# Nanobody recognition of a bacterial pleckstrin homology domain

The target is a pleckstrin homology domain-containing protein from the bacterium Thermoactinomyces.

Target sequence: MMNEGEDAGKMEKNRVENSAKHWEQIQKWLYEGEETIYTYGLLLDMVVLTTRRIVLIDRTLFGREKGILSIPYSRIDSIGLYVKGFWNRAHVLEIRTKGKTYELEFKRGTDCQGVYRWLSCLICE

Starting nanobody, numbered sequentially along the chain: EVQLVESGGGLVQTGDSLRLSCAASGSISSSSIMAWFRQAPGKQRELVARVSSKGNAKYADFAKVRFTISRDTAKQTVYLQMSSLRPEDTAVYYCAVIQRGSIYWGQGTQVTVSS

Backbone model:
């Protein structure tokens, strides 16, 4: 069931958490012993948190070419969680690396504090 | 090859509890993850909970409070204890084993929660 007050036509409807499709898609990219923790479907892309790295898959992060990018937790300089947009309607996880800063927008209802705490544990290890 | 057999599904009332079981036959890696996914009518199949071979559990947000996943490594069996069931929990529940770059799926067991 969708959250109270949400409608099937809402823009965030195209963003999904932990779908079987995404869990199947990521497995072939993981090495032995690496575990999927969380998958999140962005507008055109997929974001995966594993036990070792953040994996960004497909489209617009690399222009029109399909691609995959891995960011080892040890290469993350900082993370931030904030709200943006009018009336603070979007939660954004910011990931800063030496060469580039990435912003990951989460749909309303996602446990952003939990994701932040989990990621904090992994990068501080 | 891994085969998975789910059991414990059925028709229950809102507020009831239900325990799902899934036994795996065949060889399971010491690094395997066992999991439950579900697919409600008209929706994509999605993770409910997963547990590593060492017993570390992770839950989808909707399941954190009301569901408990556990694993008996000796029996190669994973369980899902569901409490305070609601009509929105109505779905086919699928057992899964994740190992060696693949996900192996069971046939699914129907859980229907009536008001």

Both the structures and the binding effects described here are computed, not measured, and no experiment has yet tested them.

## The CDR3 loop

The first variant carries isoleucine 103 to tryptophan, and it is probably a far looser binder than the starting design, which stays the working design. Ile103 sits in CDR3, where it packs against the target's Trp23, Glu24 and Gln27. With Trp103 the model does not settle on a trustworthy pose, so there are no new contacts to read. Tryptophan is also hydrophobic but much bulkier, so the likely problem is size: the space that holds isoleucine may not admit it.

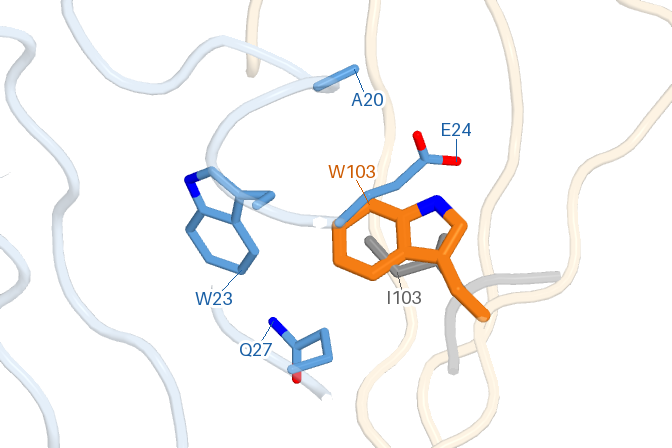
Isoleucine 103 to tryptophan, laid onto the earlier design's pose, with the old side chain in gray, the new one in orange and the target's Ala20, Trp23, Glu24 and Gln27 in blue. Here and below, any dashes link polar atoms that lie close in one sampled model; only those that persist from model to model count as bonds in the text.

## CDR1 and CDR2

The next variant combines three mutations: serine 31 to histidine and serine 32 to tyrosine in CDR1, and lysine 58 to arginine in CDR2. Binding to the target rises, per the model, and all three are carried forward. None of the original residues holds a steady contact with the target. Afterwards His31 packs on the target's Glu32 and Gly33, and Arg58 packs on its Ile37 and Trp118, while Tyr32 still has no steady partner. Arginine keeps lysine's positive charge and offers a larger surface, which may help it reach Trp118. Because the mutations arrive together, the predicted gain cannot be assigned to any one of them.

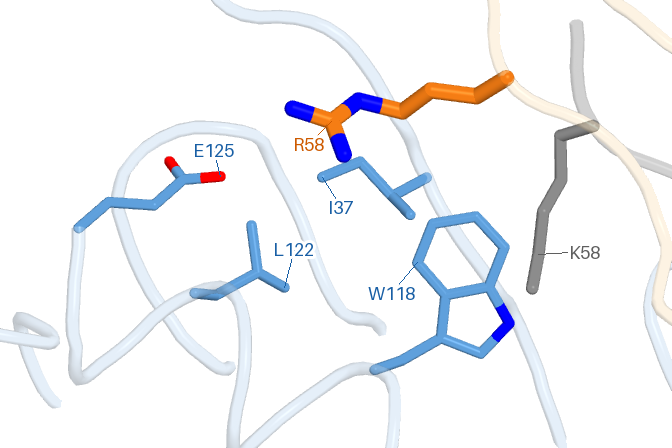
Lysine 58 to arginine, with the target's Ile37, Trp118, Leu122 and Glu125.

Now take arginine 50 to aspartate, in CDR2. This binder should hold the target far less avidly than the working design, so the mutation is dropped. Arg50 forms a salt bridge with the target's Glu35, and its side chain hydrogen-bonds to the backbone of the target's Thr36. With Asp50 the model finds no dependable pose. The likely reason is charge: aspartate replaces an attraction to Glu35 with a repulsion.

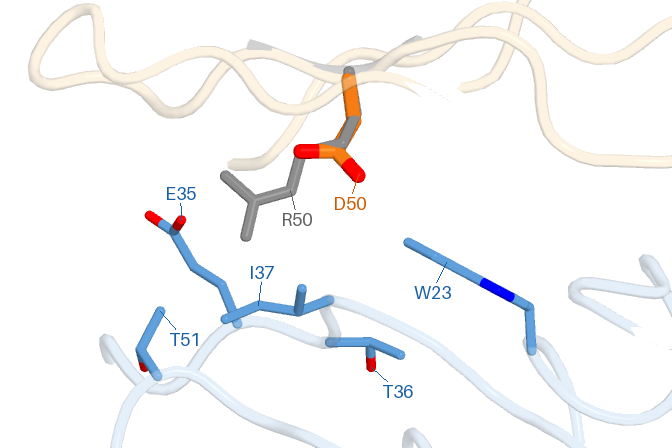
Arginine 50 to aspartate, laid onto the earlier design's pose, with the target's Trp23, Glu35, Thr36, Ile37 and Thr51.

The same position is tested with a neutral residue, arginine 50 to alanine. Versus the working design, this variant is probably much the weaker binder, and Arg50 stays. Alanine does not repel Glu35, but it has neither the charge for the salt bridge nor the length to replace arginine's contacts. Again no reliable pose emerges. Removing the attraction seems to be costly even when no repulsion is added.

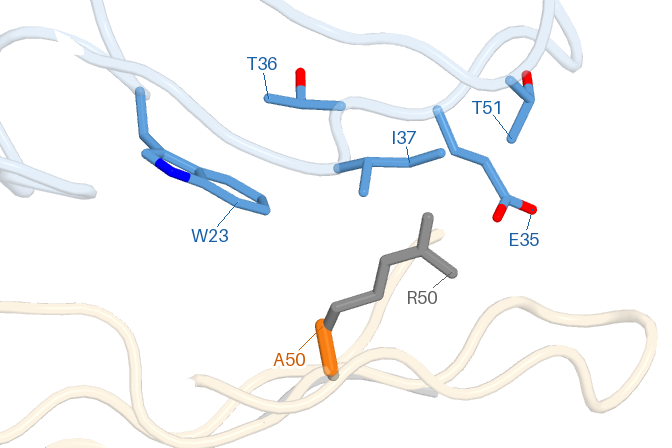
Arginine 50 to alanine, laid onto the earlier design's pose, with the target's Trp23, Glu35, Thr36, Ile37 and Thr51.

Back in CDR1, histidine 31 to asparagine is probably indistinguishable from the working design in binding, and His31 is kept. His31 packs on the target's Glu32 and Gly33, whereas the smaller Asn31 only grazes Gly33. Elsewhere, the binder's Lys64 gains a salt bridge with the target's Asp111, while Arg58 loses its packing on Trp118 and Ile98 its packing on Gln27. These gains and losses may roughly cancel, so the close contact made by His31 does not look decisive.

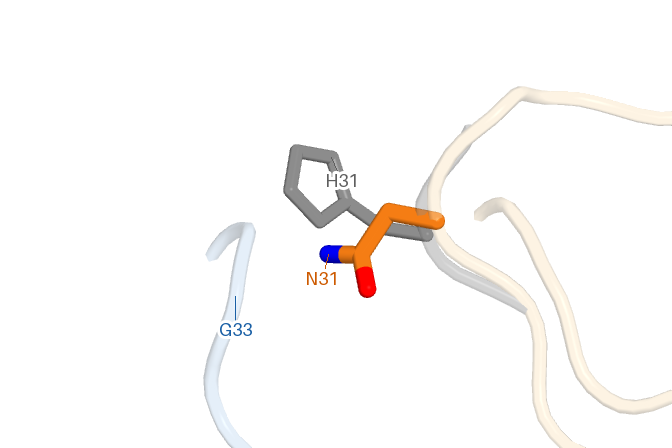
Histidine 31 to asparagine, with the old binder laid onto the new pose and the target's Gly33 drawn.

With alanine 57 to threonine, in CDR2, binding to the target holds steady, per the model, and the mutation is not carried forward. Neither Ala57 nor Thr57 has a steady contact with the target. Threonine is slightly larger and more polar, but at a position that does not touch the target, that difference probably has little to act on.

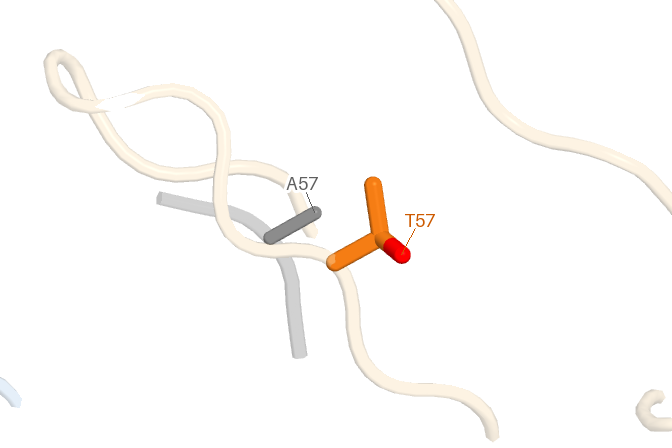
Alanine 57 to threonine, a position with no target residue close enough to draw.

## CDR3 and its neighbors

The binder with serine 102 to asparagine, in CDR3, should bind the target more avidly than the working design, and Asn102 is carried forward. Its own contact hardly changes: serine and asparagine alike only brush the target's Gln27. Farther away, the binder's Asp61 now packs on the target's Asp111 and Lys64 forms a salt bridge with that same residue, but His31 loses its packing on Glu32 and Gly33. The same Lys64 salt bridge appears with Asn31 without a predicted gain, so the contacts do not clearly explain this improvement.

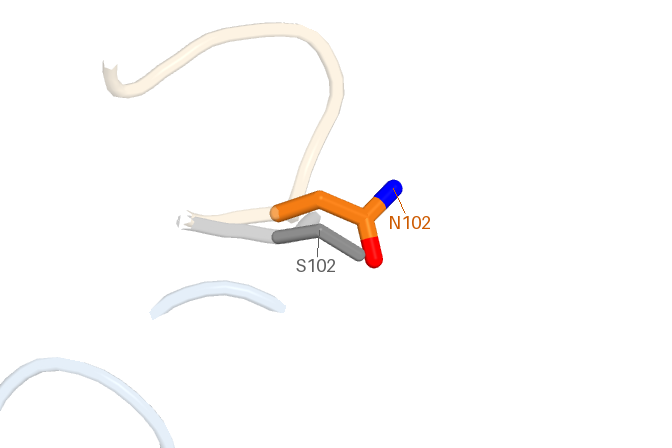
Serine 102 to asparagine, a position with no target residue close enough to draw.

Another three-part variant joins serine 52 to aspartate in CDR2 with glycine 101 to arginine and isoleucine 103 to methionine in CDR3. Versus the working design it is probably the weaker binder, and none of the three is kept. Ser52 lightly touches the target's Glu35; Asp52 places a like charge beside it. Gly101 grazes the target's Gln27 and Lys28, and Arg101 packs on both. Met103 retains the contacts of Ile103 with Trp23, Glu24 and Gln27. Repulsion between Asp52 and Glu35 is a plausible contributor, but the combined test cannot separate it from the other changes.

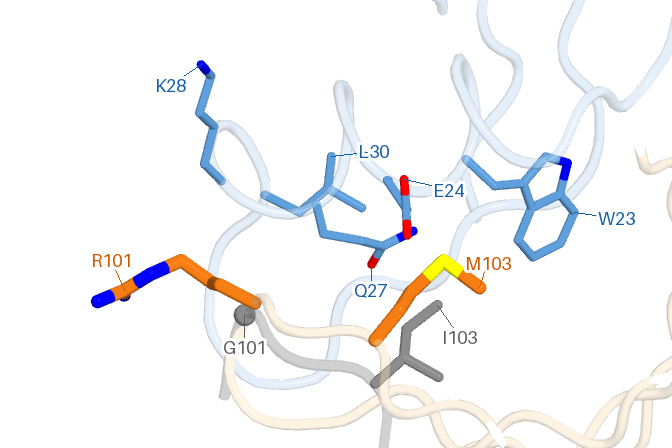
Glycine 101 to arginine and isoleucine 103 to methionine, with the target's Trp23, Glu24, Gln27, Lys28 and Leu30.

Isoleucine 98 to tyrosine, also in CDR3, is probably far looser than the working design, so Ile98 stays. Ile98 packs on the target's Trp23 and Gln27. Tyr98 leaves the model without a convincing pose. Tyrosine is larger than isoleucine and carries a polar hydroxyl, so it may be a poor substitute for a compact, purely hydrophobic side chain here.

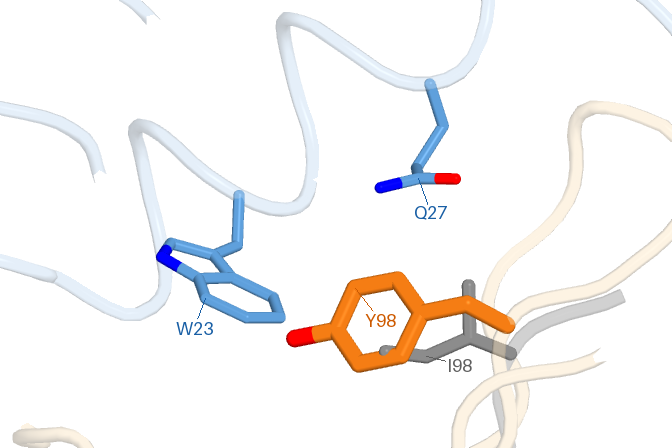
Isoleucine 98 to tyrosine, with the target's Trp23 and Gln27.

## CDR2 beside Trp118 and Glu35

With tyrosine 59 to asparagine, in CDR2, binding to the target drops, per the model, and Tyr59 is retained. Tyr59 makes only slight contact with the target's Trp118, and Asn59 makes equally slight contact with the target's Tyr38. His31 regains its packing on Glu32, but Asp61 and Lys64 lose their contacts with Asp111. Asparagine lacks tyrosine's bulk and aromatic ring, which may matter, although so light a direct contact does not fully account for the drop.

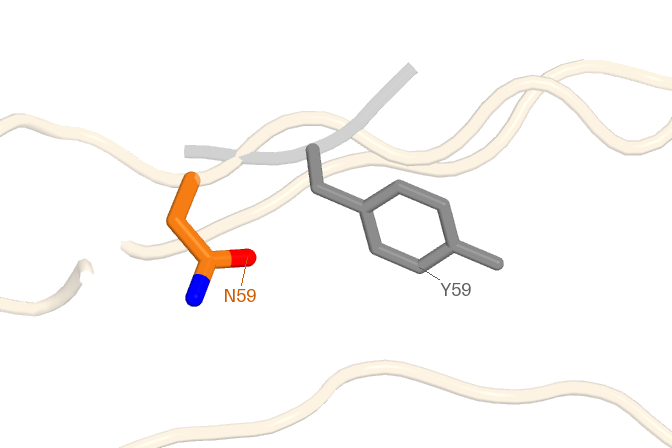
Tyrosine 59 to asparagine, a position with no target residue close enough to draw.

The binder with serine 52 to asparagine should bind the target more avidly than the working design, and Asn52 is carried forward. Ser52 barely reaches the target's Glu35, while Asn52 both packs on it and hydrogen-bonds to it. Asparagine is larger than serine and remains polar and uncharged, so it can probably engage the acidic Glu35 without the repulsion an aspartate would bring.

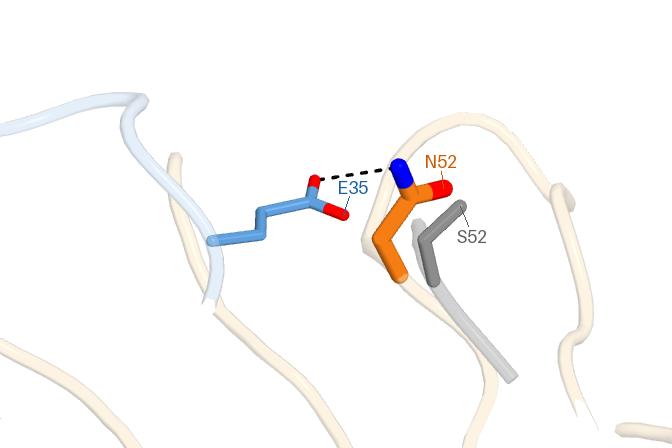
Serine 52 to asparagine, with the target's Glu35.

The next variant sets serine at three positions at once: histidine 31 to serine, asparagine 52 to serine and asparagine 56 to serine. Versus the working design, it is probably the weaker binder, and all three mutations are dropped. Ser52 loses the packing and hydrogen bond to Glu35, returning to a faint touch. At position 31, histidine and serine alike only skim Glu32, and position 56 has no steady contact before or after. Lys64 also comes close to the target's Arg117, a like charge. Losing the Asn52 contacts is a reasonable partial explanation, but the shares of the other two mutations remain unknown.

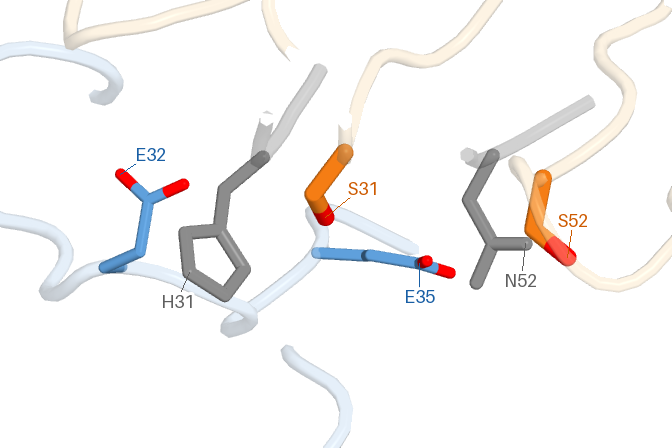
Histidine 31 to serine and asparagine 52 to serine, with the target's Glu32 and Glu35.

## The CDR3 isoleucines

Isoleucine 103 to aspartate is probably far looser than the working design, and Ile103 stays. The isoleucine packs on the target's Trp23, Glu24 and Gln27; with Asp103 the model gives no pose worth trusting. Aspartate swaps a hydrophobic side chain for a negative charge in a spot next to the acidic Glu24, which is probably unfavorable. Taken with Trp103, this suggests that both hydrophobic character and moderate size matter here.

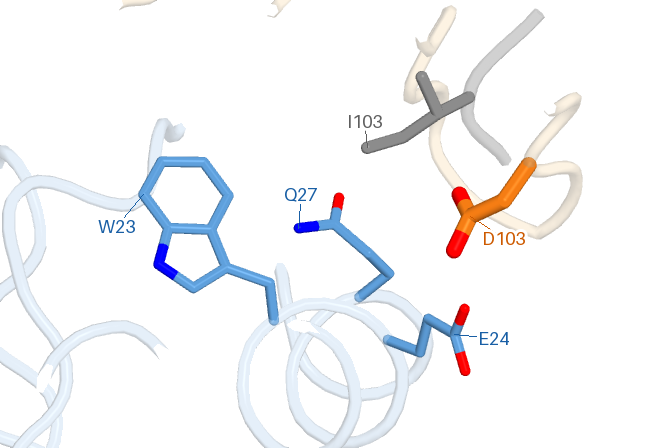
Isoleucine 103 to aspartate, with the target's Trp23, Glu24 and Gln27.

With isoleucine 98 to asparagine, binding to the target falls sharply, per the model, and the mutation is rejected. Asn98 gains a hydrogen bond to the target's Gln27 but loses the packing that Ile98 makes on Trp23. The new polar contact apparently does not repay the lost hydrophobic one. Tyr98 fares badly too, so a compact hydrophobic residue looks best suited to this position among those tried.

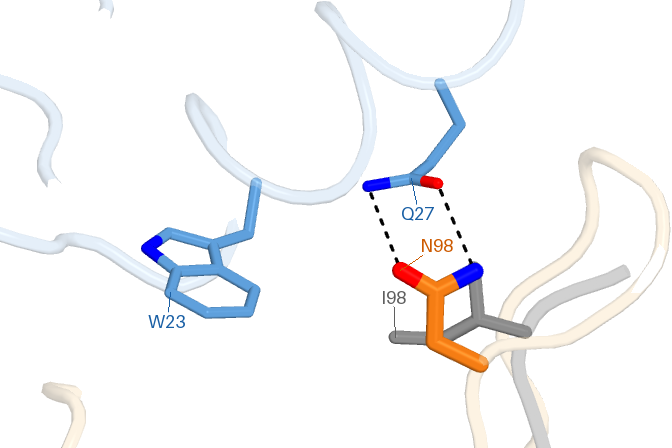
Isoleucine 98 to asparagine, with the target's Trp23 and Gln27.

## CDR1 and CDR2 together

The binder with isoleucine 33 to valine, in CDR1, should bind the target more avidly than the working design, and Val33 is carried forward. Both side chains pack on the target's Glu35. Elsewhere, Asp61 gains a hydrogen bond to Trp118, while Arg50 loses its hydrogen bond to the backbone of Thr36. Valine is slightly smaller and just as hydrophobic, so it may simply fit better, but the contacts leave the cause open.

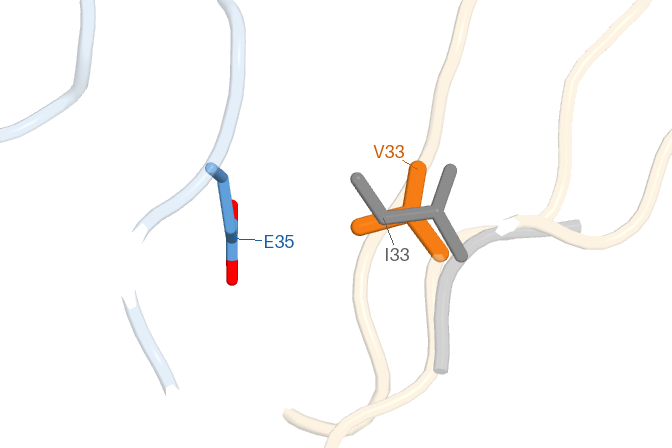
Isoleucine 33 to valine, with the target's Glu35.

Versus the working design, the tyrosine 59 to valine variant is probably much the weaker binder, and Tyr59 stays. Val59 loses even the light touch on the target's Trp118. Nearby, Asp61 gives up its hydrogen bond to Trp118 and ends up close to Asp111, a like charge. Valine is hydrophobic but small and not aromatic. Since polar Asn59 is also predicted to be worse, tyrosine's size or its ring may be what counts.

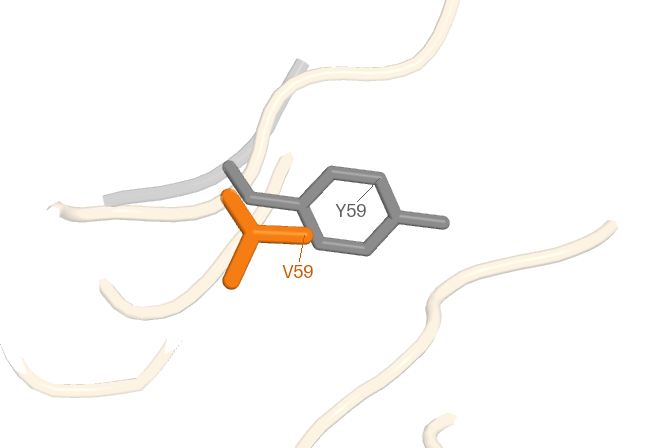
Tyrosine 59 to valine, a position with no target residue close enough to draw.

Arginine 50 to tryptophan is probably far looser than the working design, and Arg50 is kept. Arg50 packs on the target's Trp23 and forms a salt bridge with Glu35. Trp50 keeps the packing but cannot form the salt bridge, and the whole pose shifts. His31 loses its packing on Glu32, and Asp61 loses a salt bridge with Arg117 and its hydrogen bond to Trp118. Bulk and aromaticity do not appear to replace the positive charge.

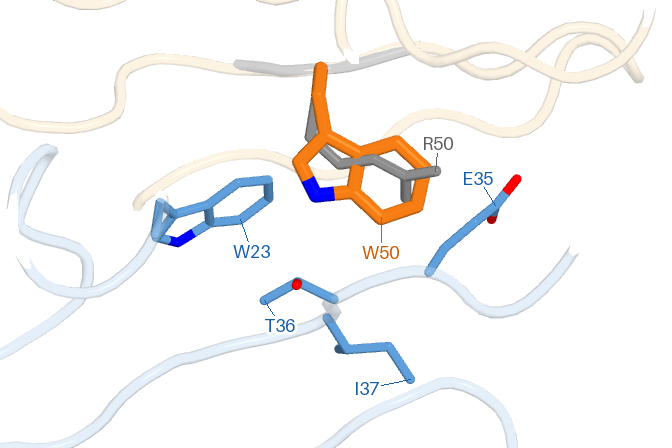
Arginine 50 to tryptophan, with the old binder laid onto the new pose and the target's Trp23, Glu35, Thr36 and Ile37.

## The resulting design

The best design overall is the one with Val33. It combines His31, Tyr32, Val33, Asn52, Arg58 and Asn102, and is predicted to bind far more tightly than the starting nanobody.

Final design: EVQLVESGGGLVQTGDSLRLSCAASGSISSHYVMAWFRQAPGKQRELVARVNSKGNARYADFAKVRFTISRDTAKQTVYLQMSSLRPEDTAVYYCAVIQRGNIYWGQGTQVTVSS

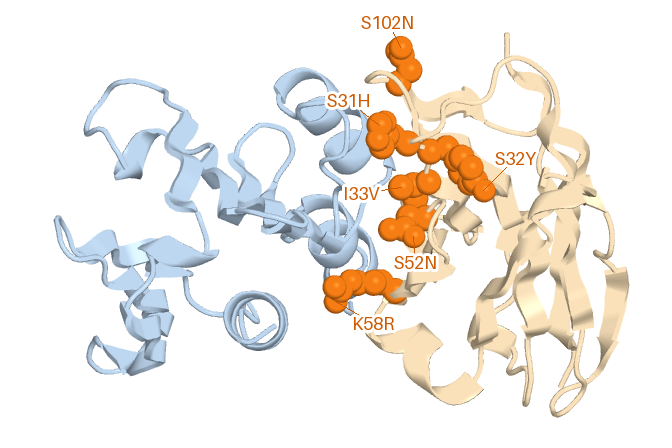
The whole final complex, with the target in pale blue, the binder in pale orange and the side chains that differ from the start as orange spheres.

## What this target wants from a binder

The predictions favor a hydrophobic patch facing the target's Trp23, flanked by groups that suit its acidic residues. Binder positions 98 and 103 in CDR3 carry much of that patch. Isoleucine is the best choice tried at both; avoid polar or charged replacements and large aromatic ones. Methionine at 103 preserves the contacts, but its effect on binding was never isolated.

Position 50 calls for arginine, opposite Glu35: acidic, small and aromatic replacements are all predicted to be much worse. Position 52 favors asparagine, a neutral polar partner for the same glutamate, and aspartate there is a risk. Position 33 favors valine over isoleucine, and position 59 favors tyrosine, though in both cases the contacts explain little.

Arginine at 58 is promising, since in the final model it packs on Ile37 and Trp118 and forms a salt bridge with Glu125, but its benefit was tested only alongside the changes at 31 and 32. Histidine and asparagine look interchangeable at 31, and position 57 tolerates threonine. Asparagine at 102 is favored for reasons that remain unclear.

The framework contributes as well. Phe37 packs on Ala20 and Trp23, Trp105 contacts Ala20 and Glu24, and the backbones of Arg45 and Leu47 hydrogen-bond to the backbones of Ala20 and Asn18. None of these was mutated, so their importance is inferred from contacts alone, and keeping them is the cautious choice.